The target was an Ead/Ea22-like family protein from Citrobacter.

Target sequence: MTATNKPMTGAQLDELMAVAMRMQSDSEKMGERPVSLFAYAVQIAVLEIREVRSKYEELQSQNADMAVQLTNAESKCRELAAGHWPRLQEQDINALMRFNETCEDGEGYDIGAEAMARLVEIGLAGKGPHGIRNITPFGQWVINAREGEVDLEPLKTEEDNIAESALRMAQLRTGAAQ

Starting minibinder: SDEFVNVALQLLLRFARRNRPFSPSAFLDFIREAADDADDDDEKAIIEAVLDFARDAFGPADDRLRR

Predicted structure:
């Protein structure tokens, strides 16, 4: 036999199941209990192989879906950074945190229509299933940053970039003197 | 191990295609022949492990009640 470690095909598993069922039937008629137990074990092994393969395919599909969601979230973040992205104000963050609390309770929102429209305008909230508003991936990032649950670097402003450039130039001058 | 199970099931399938009804002693002889014919030492070791397993499952009963 050319023993390969290649997995049995679906067709081979089908044939093996048929073999095992026939073995079980024949051995039961003849009272050969060790053969009957072996045939049953083979049937269980084939079913378990199929179940594991099915779960693997399901997990691969879920992984692909999550990768798409991540890519979409990253694209939205880049879009917001590239446009006229307004600097978040404390009142925007407070409204978002309140909305987050009411979403968790499974009810609508109590921050008022003007505040909700503001959250949608700046990209912290968006349209979810059935027209219900939800927190966007950007909104969740802001919540996580406020709560300190993740170590996220905040988006830089033009002022931040200018300050960083000036500091870098000063460090280069210091390093050259040393 | 996955390799052990895969080899065991493939040996059974190959045997069952040409041998009916199932005979434990004939199956043990088939596995032994496959081990002797193996070209690779790793393959041979796996087939011999399958043979040892099958001997524990069938051998004593088959030796007493051969038909």

All structures were computed rather than measured, as was every judgment of whether a mutation strengthened, weakened or preserved binding.

The first variant, A16E, replaced a small side chain in the binder's first helix that rested against the target's Val19. Predicted affinity fell below that of the starting sequence, which remained the working design. Glu16 kept the Val19 contact and formed a salt bridge with the target's Arg22, while binder Leu12 gained a contact with target Met23. The contacts did not explain the loss, though the cost of stripping water from a charge beside valine may have outweighed the salt bridge.

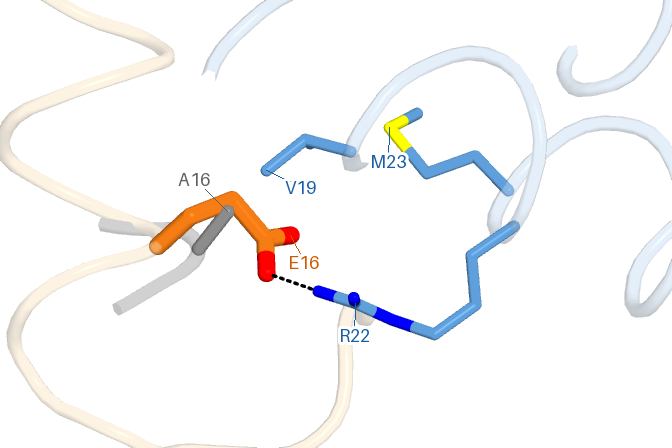
A16E, with the old side chain in gray, the new one in orange, and target Val19, Arg22 and Met23 in blue. In every panel, a dashed line is a polar contact in that particular model; only those that persist from model to model count as bonds in the text.

F58V altered the binder's third helix, where Phe58 lay against the target's Pro34 and Phe38. The change seemed to hurt badly in the prediction, and the variant could not be placed reliably on the target. Aromatic rings stack well against proline and against each other, and valine was probably too short to do the same job.

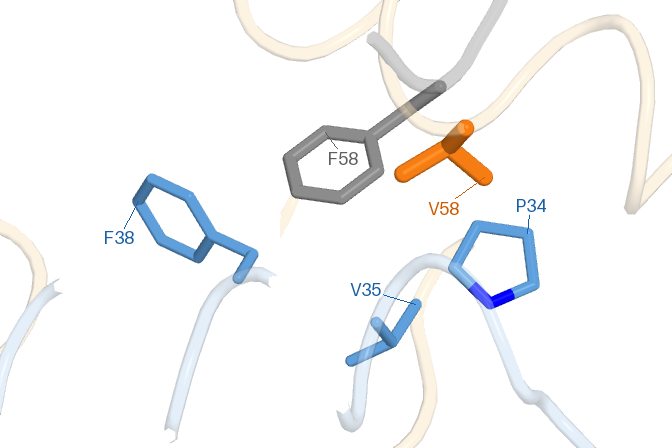
F58V beside target Pro34, Val35 and Phe38.

A16Y/F58I combined mutations at the alanine facing target Val19 and the phenylalanine facing target Pro34 and Phe38. Versus the working design, this variant was predicted to be a much weaker binder, with no dependable binding mode. Tyrosine may have crowded a site suited to alanine, and isoleucine, like valine, lacked a ring. Either could have been responsible.

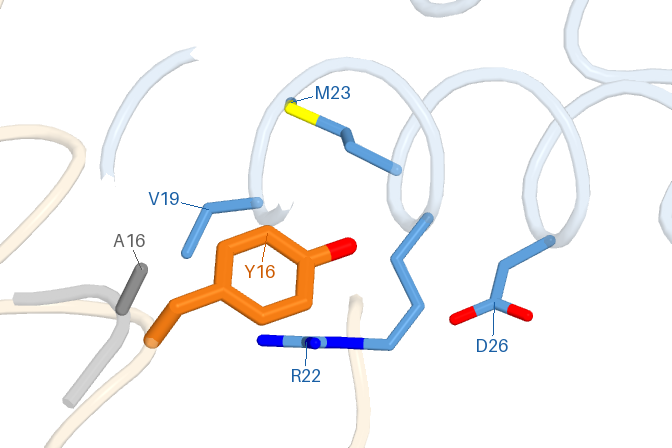
A16Y near target Val19, Arg22, Met23 and Asp26.

N6L/P24L changed Asn6 in the binder's first helix, which hydrogen-bonded to the backbone of target Thr4 and Lys6, and Pro24 in its second helix, which touched target Val35. Modelled engagement with the target faded sharply, leaving the binder's position uncertain. A leucine side chain cannot form hydrogen bonds, so it probably left those backbone groups without a partner, but losing the proline may also have mattered.

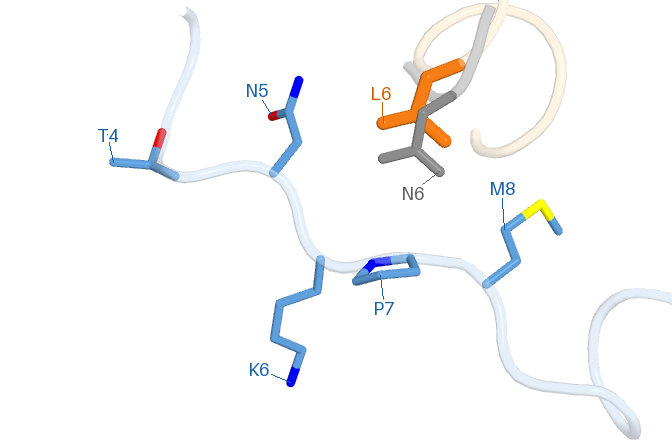
N6L alongside the target segment from Thr4 to Met8.

F58Y/R67Y added a hydroxyl to the ring that met target Pro34 and Phe38, and replaced the binder's terminal arginine, which had no lasting contact with the target. Predicted binding trailed far behind that of the working design, and no credible complex emerged. Position 58 was the likelier cause, although it was not isolated. If so, a ring alone was insufficient, and the site disfavored a polar tip.

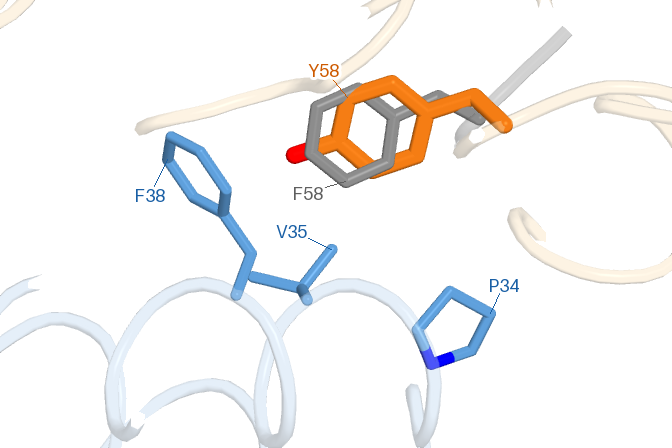
F58Y laid onto the earlier design's pose, with target Pro34, Val35 and Phe38.

L13F/F27H replaced binder Leu13, which nestled among the target's Met8, Gln12, Glu15 and Leu16, and binder Phe27, which only grazed target Phe38 from the second helix. This pair worsened computed binding greatly and gave no trustworthy arrangement of the two chains. Phenylalanine may have fitted the leucine's niche poorly, or the more polar histidine may have unsettled the binder's own core.

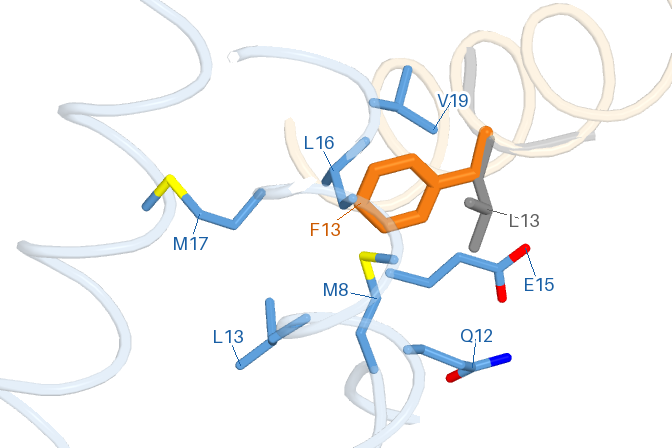
L13F laid onto the earlier design's pose, among target residues including Met8, Gln12, Glu15 and Leu16.

L13M changed only that leucine, in its niche between target Met8, Gln12, Glu15 and Leu16. Predicted affinity dropped far below the working design's, and the binder found no well-defined position. Methionine is hydrophobic and close to leucine in size, but it is unbranched and more flexible. The site therefore appeared to depend on shape as well as hydrophobicity.

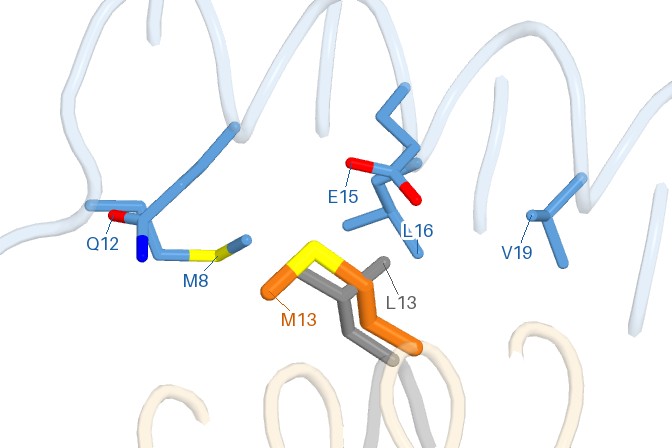
L13M among target Met8, Gln12, Glu15, Leu16 and Val19.

E43R reversed a charge in the binder's third helix, where Glu43 brushed the target's Met1 and Thr2. The mutation seemed to do severe harm to predicted binding, and the modelled complex became unreliable. Such faint contacts did not account for so large an effect. The acid may have helped accommodate the target's N-terminal segment or stabilized the binder itself.

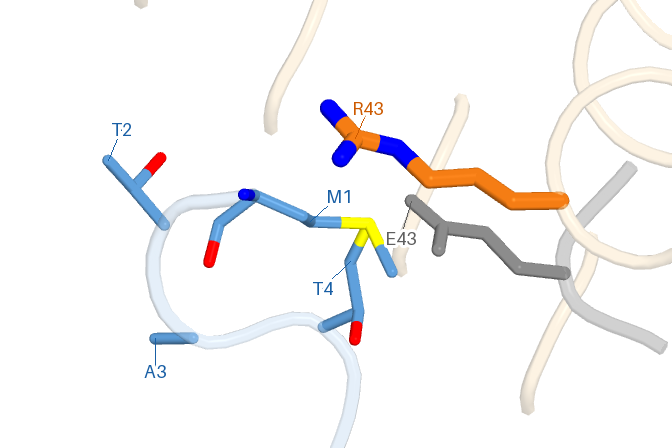
E43R near target Met1, Thr2, Ala3 and Thr4.

R14Q/A57F changed Arg14 in the binder's first helix, which leaned on target Met1, and Ala57 in its third helix, which just reached target Pro34. This variant was predicted to be the stronger binder, and it became the working design. Gln14 hydrogen-bonded to the backbone of target Thr2, while Phe57 spread over target Pro34, Leu37 and Phe38. Elsewhere, binder Phe27, Phe30 and Ile47 settled against target Phe38, Met1 and Ala3, respectively. Both the backbone bond and the wider hydrophobic coverage could have helped, and their contributions could not be separated.

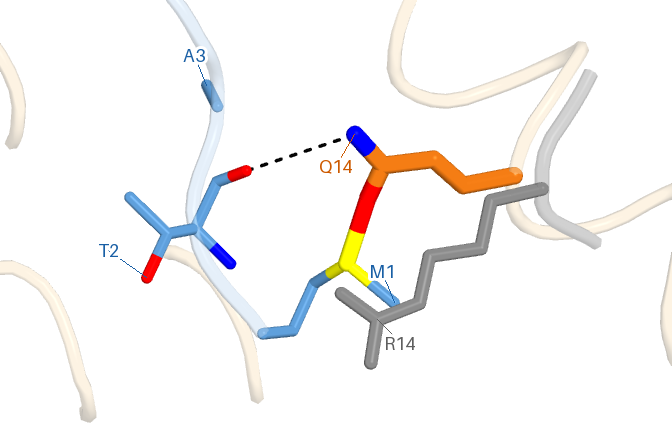
R14Q beside target Met1, Thr2 and Ala3.

Q14E/F22M altered the new glutamine, bonded to the backbone of target Thr2, and Phe22, which extended from a binder loop onto target Met23 and Val35. Predicted engagement weakened drastically, with no clear docking position. Glutamate lacks glutamine's ability to donate a side-chain hydrogen bond, and methionine lacks phenylalanine's flat, rigid surface. Either loss was a plausible cause.

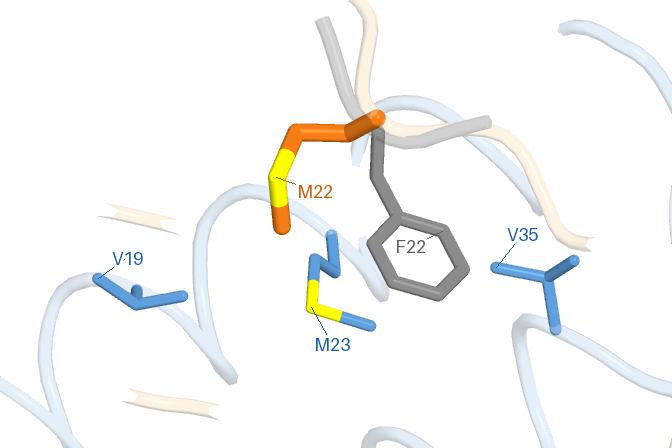
F22M laid onto the earlier design's pose, with target Val19, Met23 and Val35.

F22L changed only the loop phenylalanine that sat on target Met23 and Val35. Computed binding fell well short of the working design's, and the variant could not be positioned with any certainty. Leucine kept the site hydrophobic, so the loss suggested that the ring's size and flatness were needed to cover this patch.

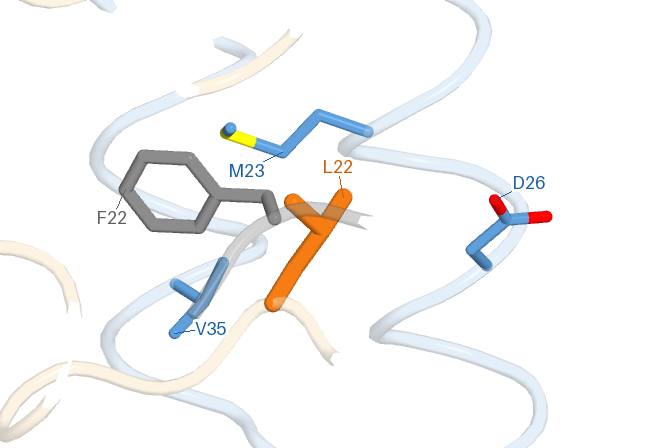
F22L near target Met23, Asp26 and Val35.

R18K/F57L replaced Arg18 in the binder's first helix, which touched target Met1, and Phe57, which covered target Pro34, Leu37 and Phe38. The pair tended to leave predicted binding about where it was, and the working design kept Arg18 and Phe57. Lys18 made no persistent target contact, and Leu57 retained only Phe38. The lost contacts thus seemed dispensable, and position 57 appeared more tolerant of an aliphatic side chain than neighboring position 58.

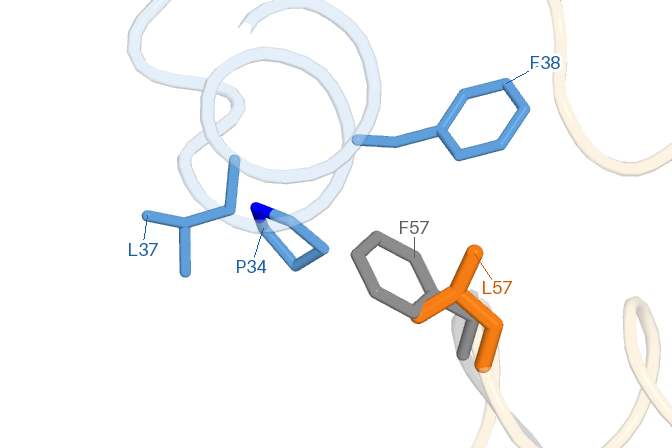
F57L beside target Pro34, Leu37 and Phe38.

F22Y/E43K changed the binder ring resting on target Met23 and Val35, along with Glu43, now in glancing contact with target Thr2 and Ala3. Predicted affinity was greatly diminished, and no convincing binding geometry was found. Tyrosine may have brought a hydroxyl into a nonpolar patch. However, lysine repeated the charge reversal of E43R, so the hydroxyl could not be blamed with confidence.

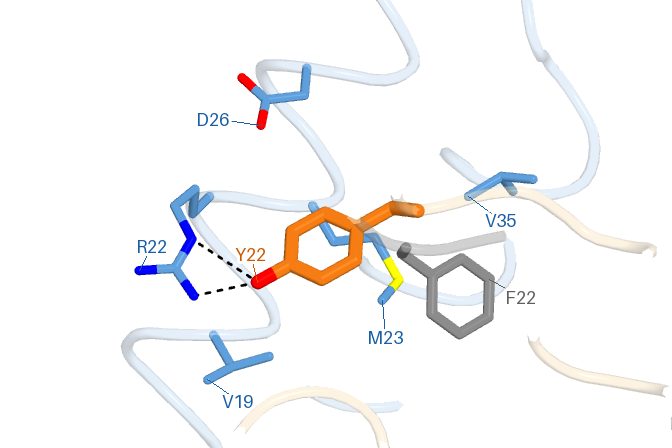
F22Y among target Val19, Arg22, Met23, Asp26 and Val35.

V7A trimmed a valine in the binder's first helix that lightly touched target Ala3. The change seemed to help predicted binding, and it was carried into the working design. Ala7 only skimmed target Thr4, but binder Leu11 now pressed against that threonine and binder Glu43 hydrogen-bonded to it, while binder Ile47 lost its contact with target Ala3. The smaller side chain probably gave the target's N-terminal segment room to settle differently. Alanine also favors a helix more than valine does.

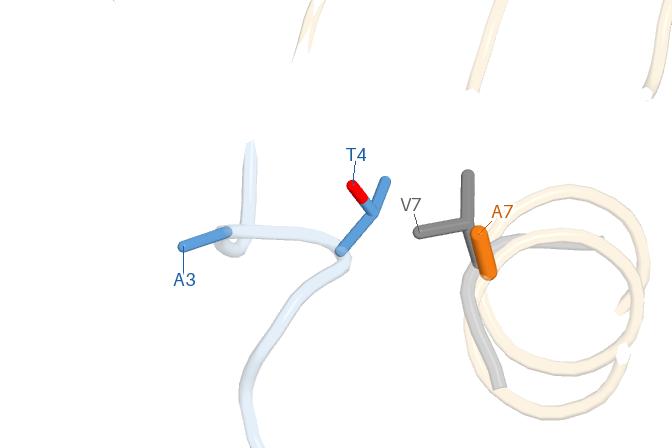
V7A next to target Ala3 and Thr4.

L13N/E43I put a polar residue in place of the leucine surrounded by target Met8, Gln12, Glu15 and Leu16, and a nonpolar one in place of the glutamate now bonded to target Thr4. Versus the working design, this variant was expected to bind far more weakly, and its placement was unresolved. Asparagine offered little hydrophobic surface and isoleucine could not keep the hydrogen bond, so both mutations may have contributed.

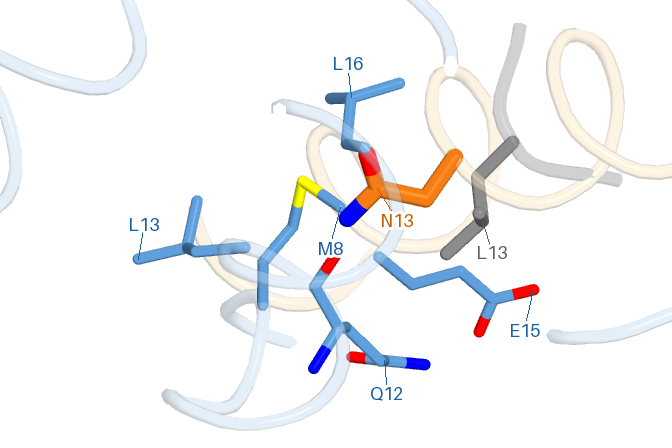
L13N laid onto the earlier design's pose, among target residues including Met8, Gln12, Glu15 and Leu16.

N6D/L9P changed binder Asn6, hydrogen-bonded to the backbone of target Thr4, Lys6 and Met8, and binder Leu9, which lay against target Met8, Leu16 and Val42. Modelled engagement declined steeply, leaving no reliable picture of the complex. An aspartate side chain cannot donate a hydrogen bond to a backbone carbonyl, while proline would shrink the hydrophobic contact and probably distort the first helix. The result could not distinguish these effects.

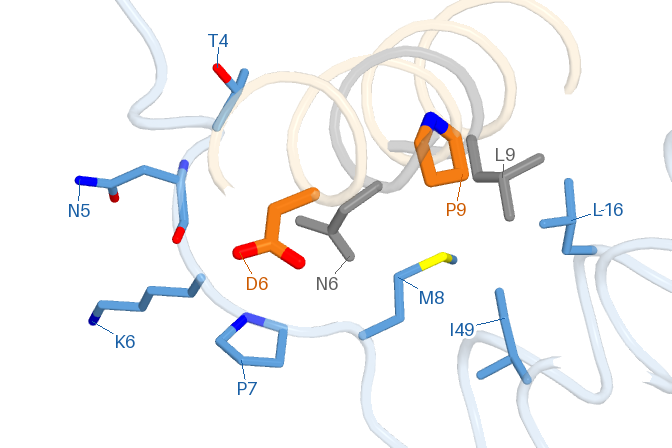
N6D/L9P with the target segment from Thr4 to Met8, plus Leu16 and Ile49.

L13N was then tested alone, replacing the leucine held by target Met8, Gln12, Glu15 and Leu16 while leaving binder Glu43 intact. Predicted binding lagged far behind the working design's, again without a settled binding mode. The asparagine was therefore sufficient for a large loss. Together with L13M, this suggested that the niche needed both leucine's nonpolar character and its shape.

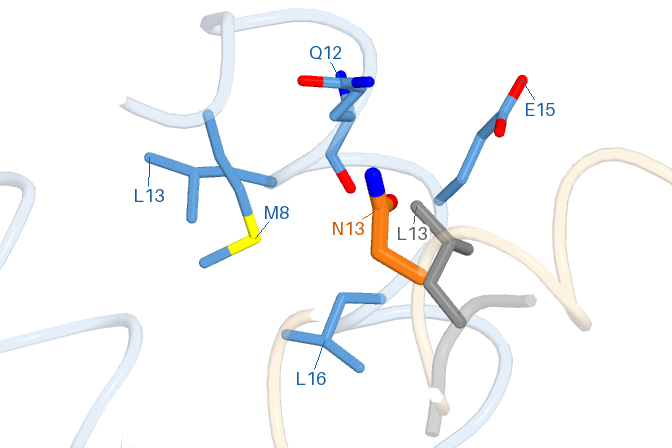
L13N among target Met8, Gln12, Leu13, Glu15 and Leu16.

A8L/P21R changed Ala8 in the binder's first helix and Pro21 in the following loop, neither of which had a consistent target contact. This pair improved predicted binding and was adopted into the working design. Leu8 reached the target's Phe38, and binder Phe22 gained a contact with the same ring, while Arg21 made no lasting contact. Fuller burial of Phe38 was a likely reason, although removing the proline may have helped by letting the loop adjust.

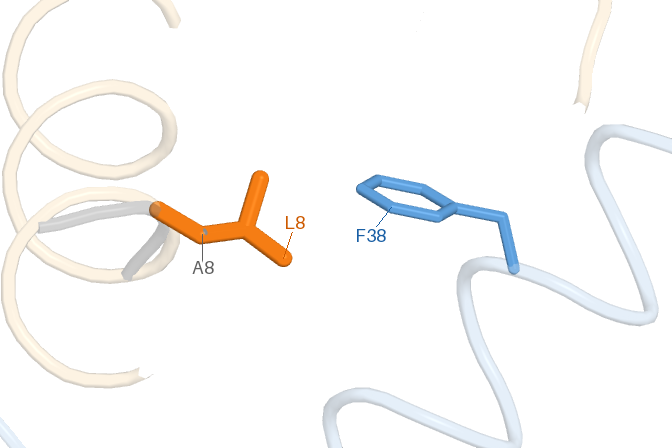
A8L beside target Phe38.

The best design overall thus carried V7A/A8L/R14Q/P21R/A57F. It was predicted to bind far better than the starting sequence, and its interface was modelled with confidence.

Final sequence: SDEFVNALLQLLLQFARRNRRFSPSAFLDFIREAADDADDDDEKAIIEAVLDFARDFFGPADDRLRR

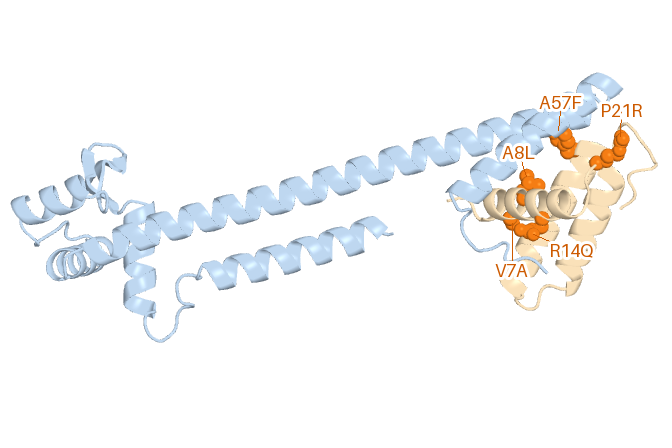
The whole final complex, with the target in pale blue, the binder in pale orange and the side chains that differ from the start as orange spheres.

The predictions favored a binder that covered the target's hydrophobic helical surface with closely fitted side chains. Binder Leu13 suited the niche by target Met8 and Leu16, supported by binder Leu9 and Leu12, which also reached target Val42. Phenylalanine was preferred at binder position 22, over target Met23 and Val35, and at position 58, over target Pro34 and Phe38. Binder Leu8, Phe27 and a large hydrophobic residue at 57, either phenylalanine or apparently leucine, added to the cover around target Phe38.

Along the target's N-terminal segment, the predictions favored hydrogen-bonding partners and room to settle: binder Asn6 for the backbone, Glu43 for target Thr4, and a small alanine at position 7. Binder Gln14 arrived with an improvement, but its backbone bond was not among the final contacts. Alanine remained the preferred residue at position 16, opposite target Val19, and binder Arg17 kept a salt bridge with target Glu15.

The clearest things to avoid, by these predictions, were replacing binder Leu13 even conservatively, exchanging the rings at 22 or 58 for aliphatic side chains, reversing the charge at 43, and placing glutamate at 16. Tyrosine at 16, 22 or 58, replacement of Asn6 and proline at 9 also looked unfavorable, though each was tested only alongside another mutation.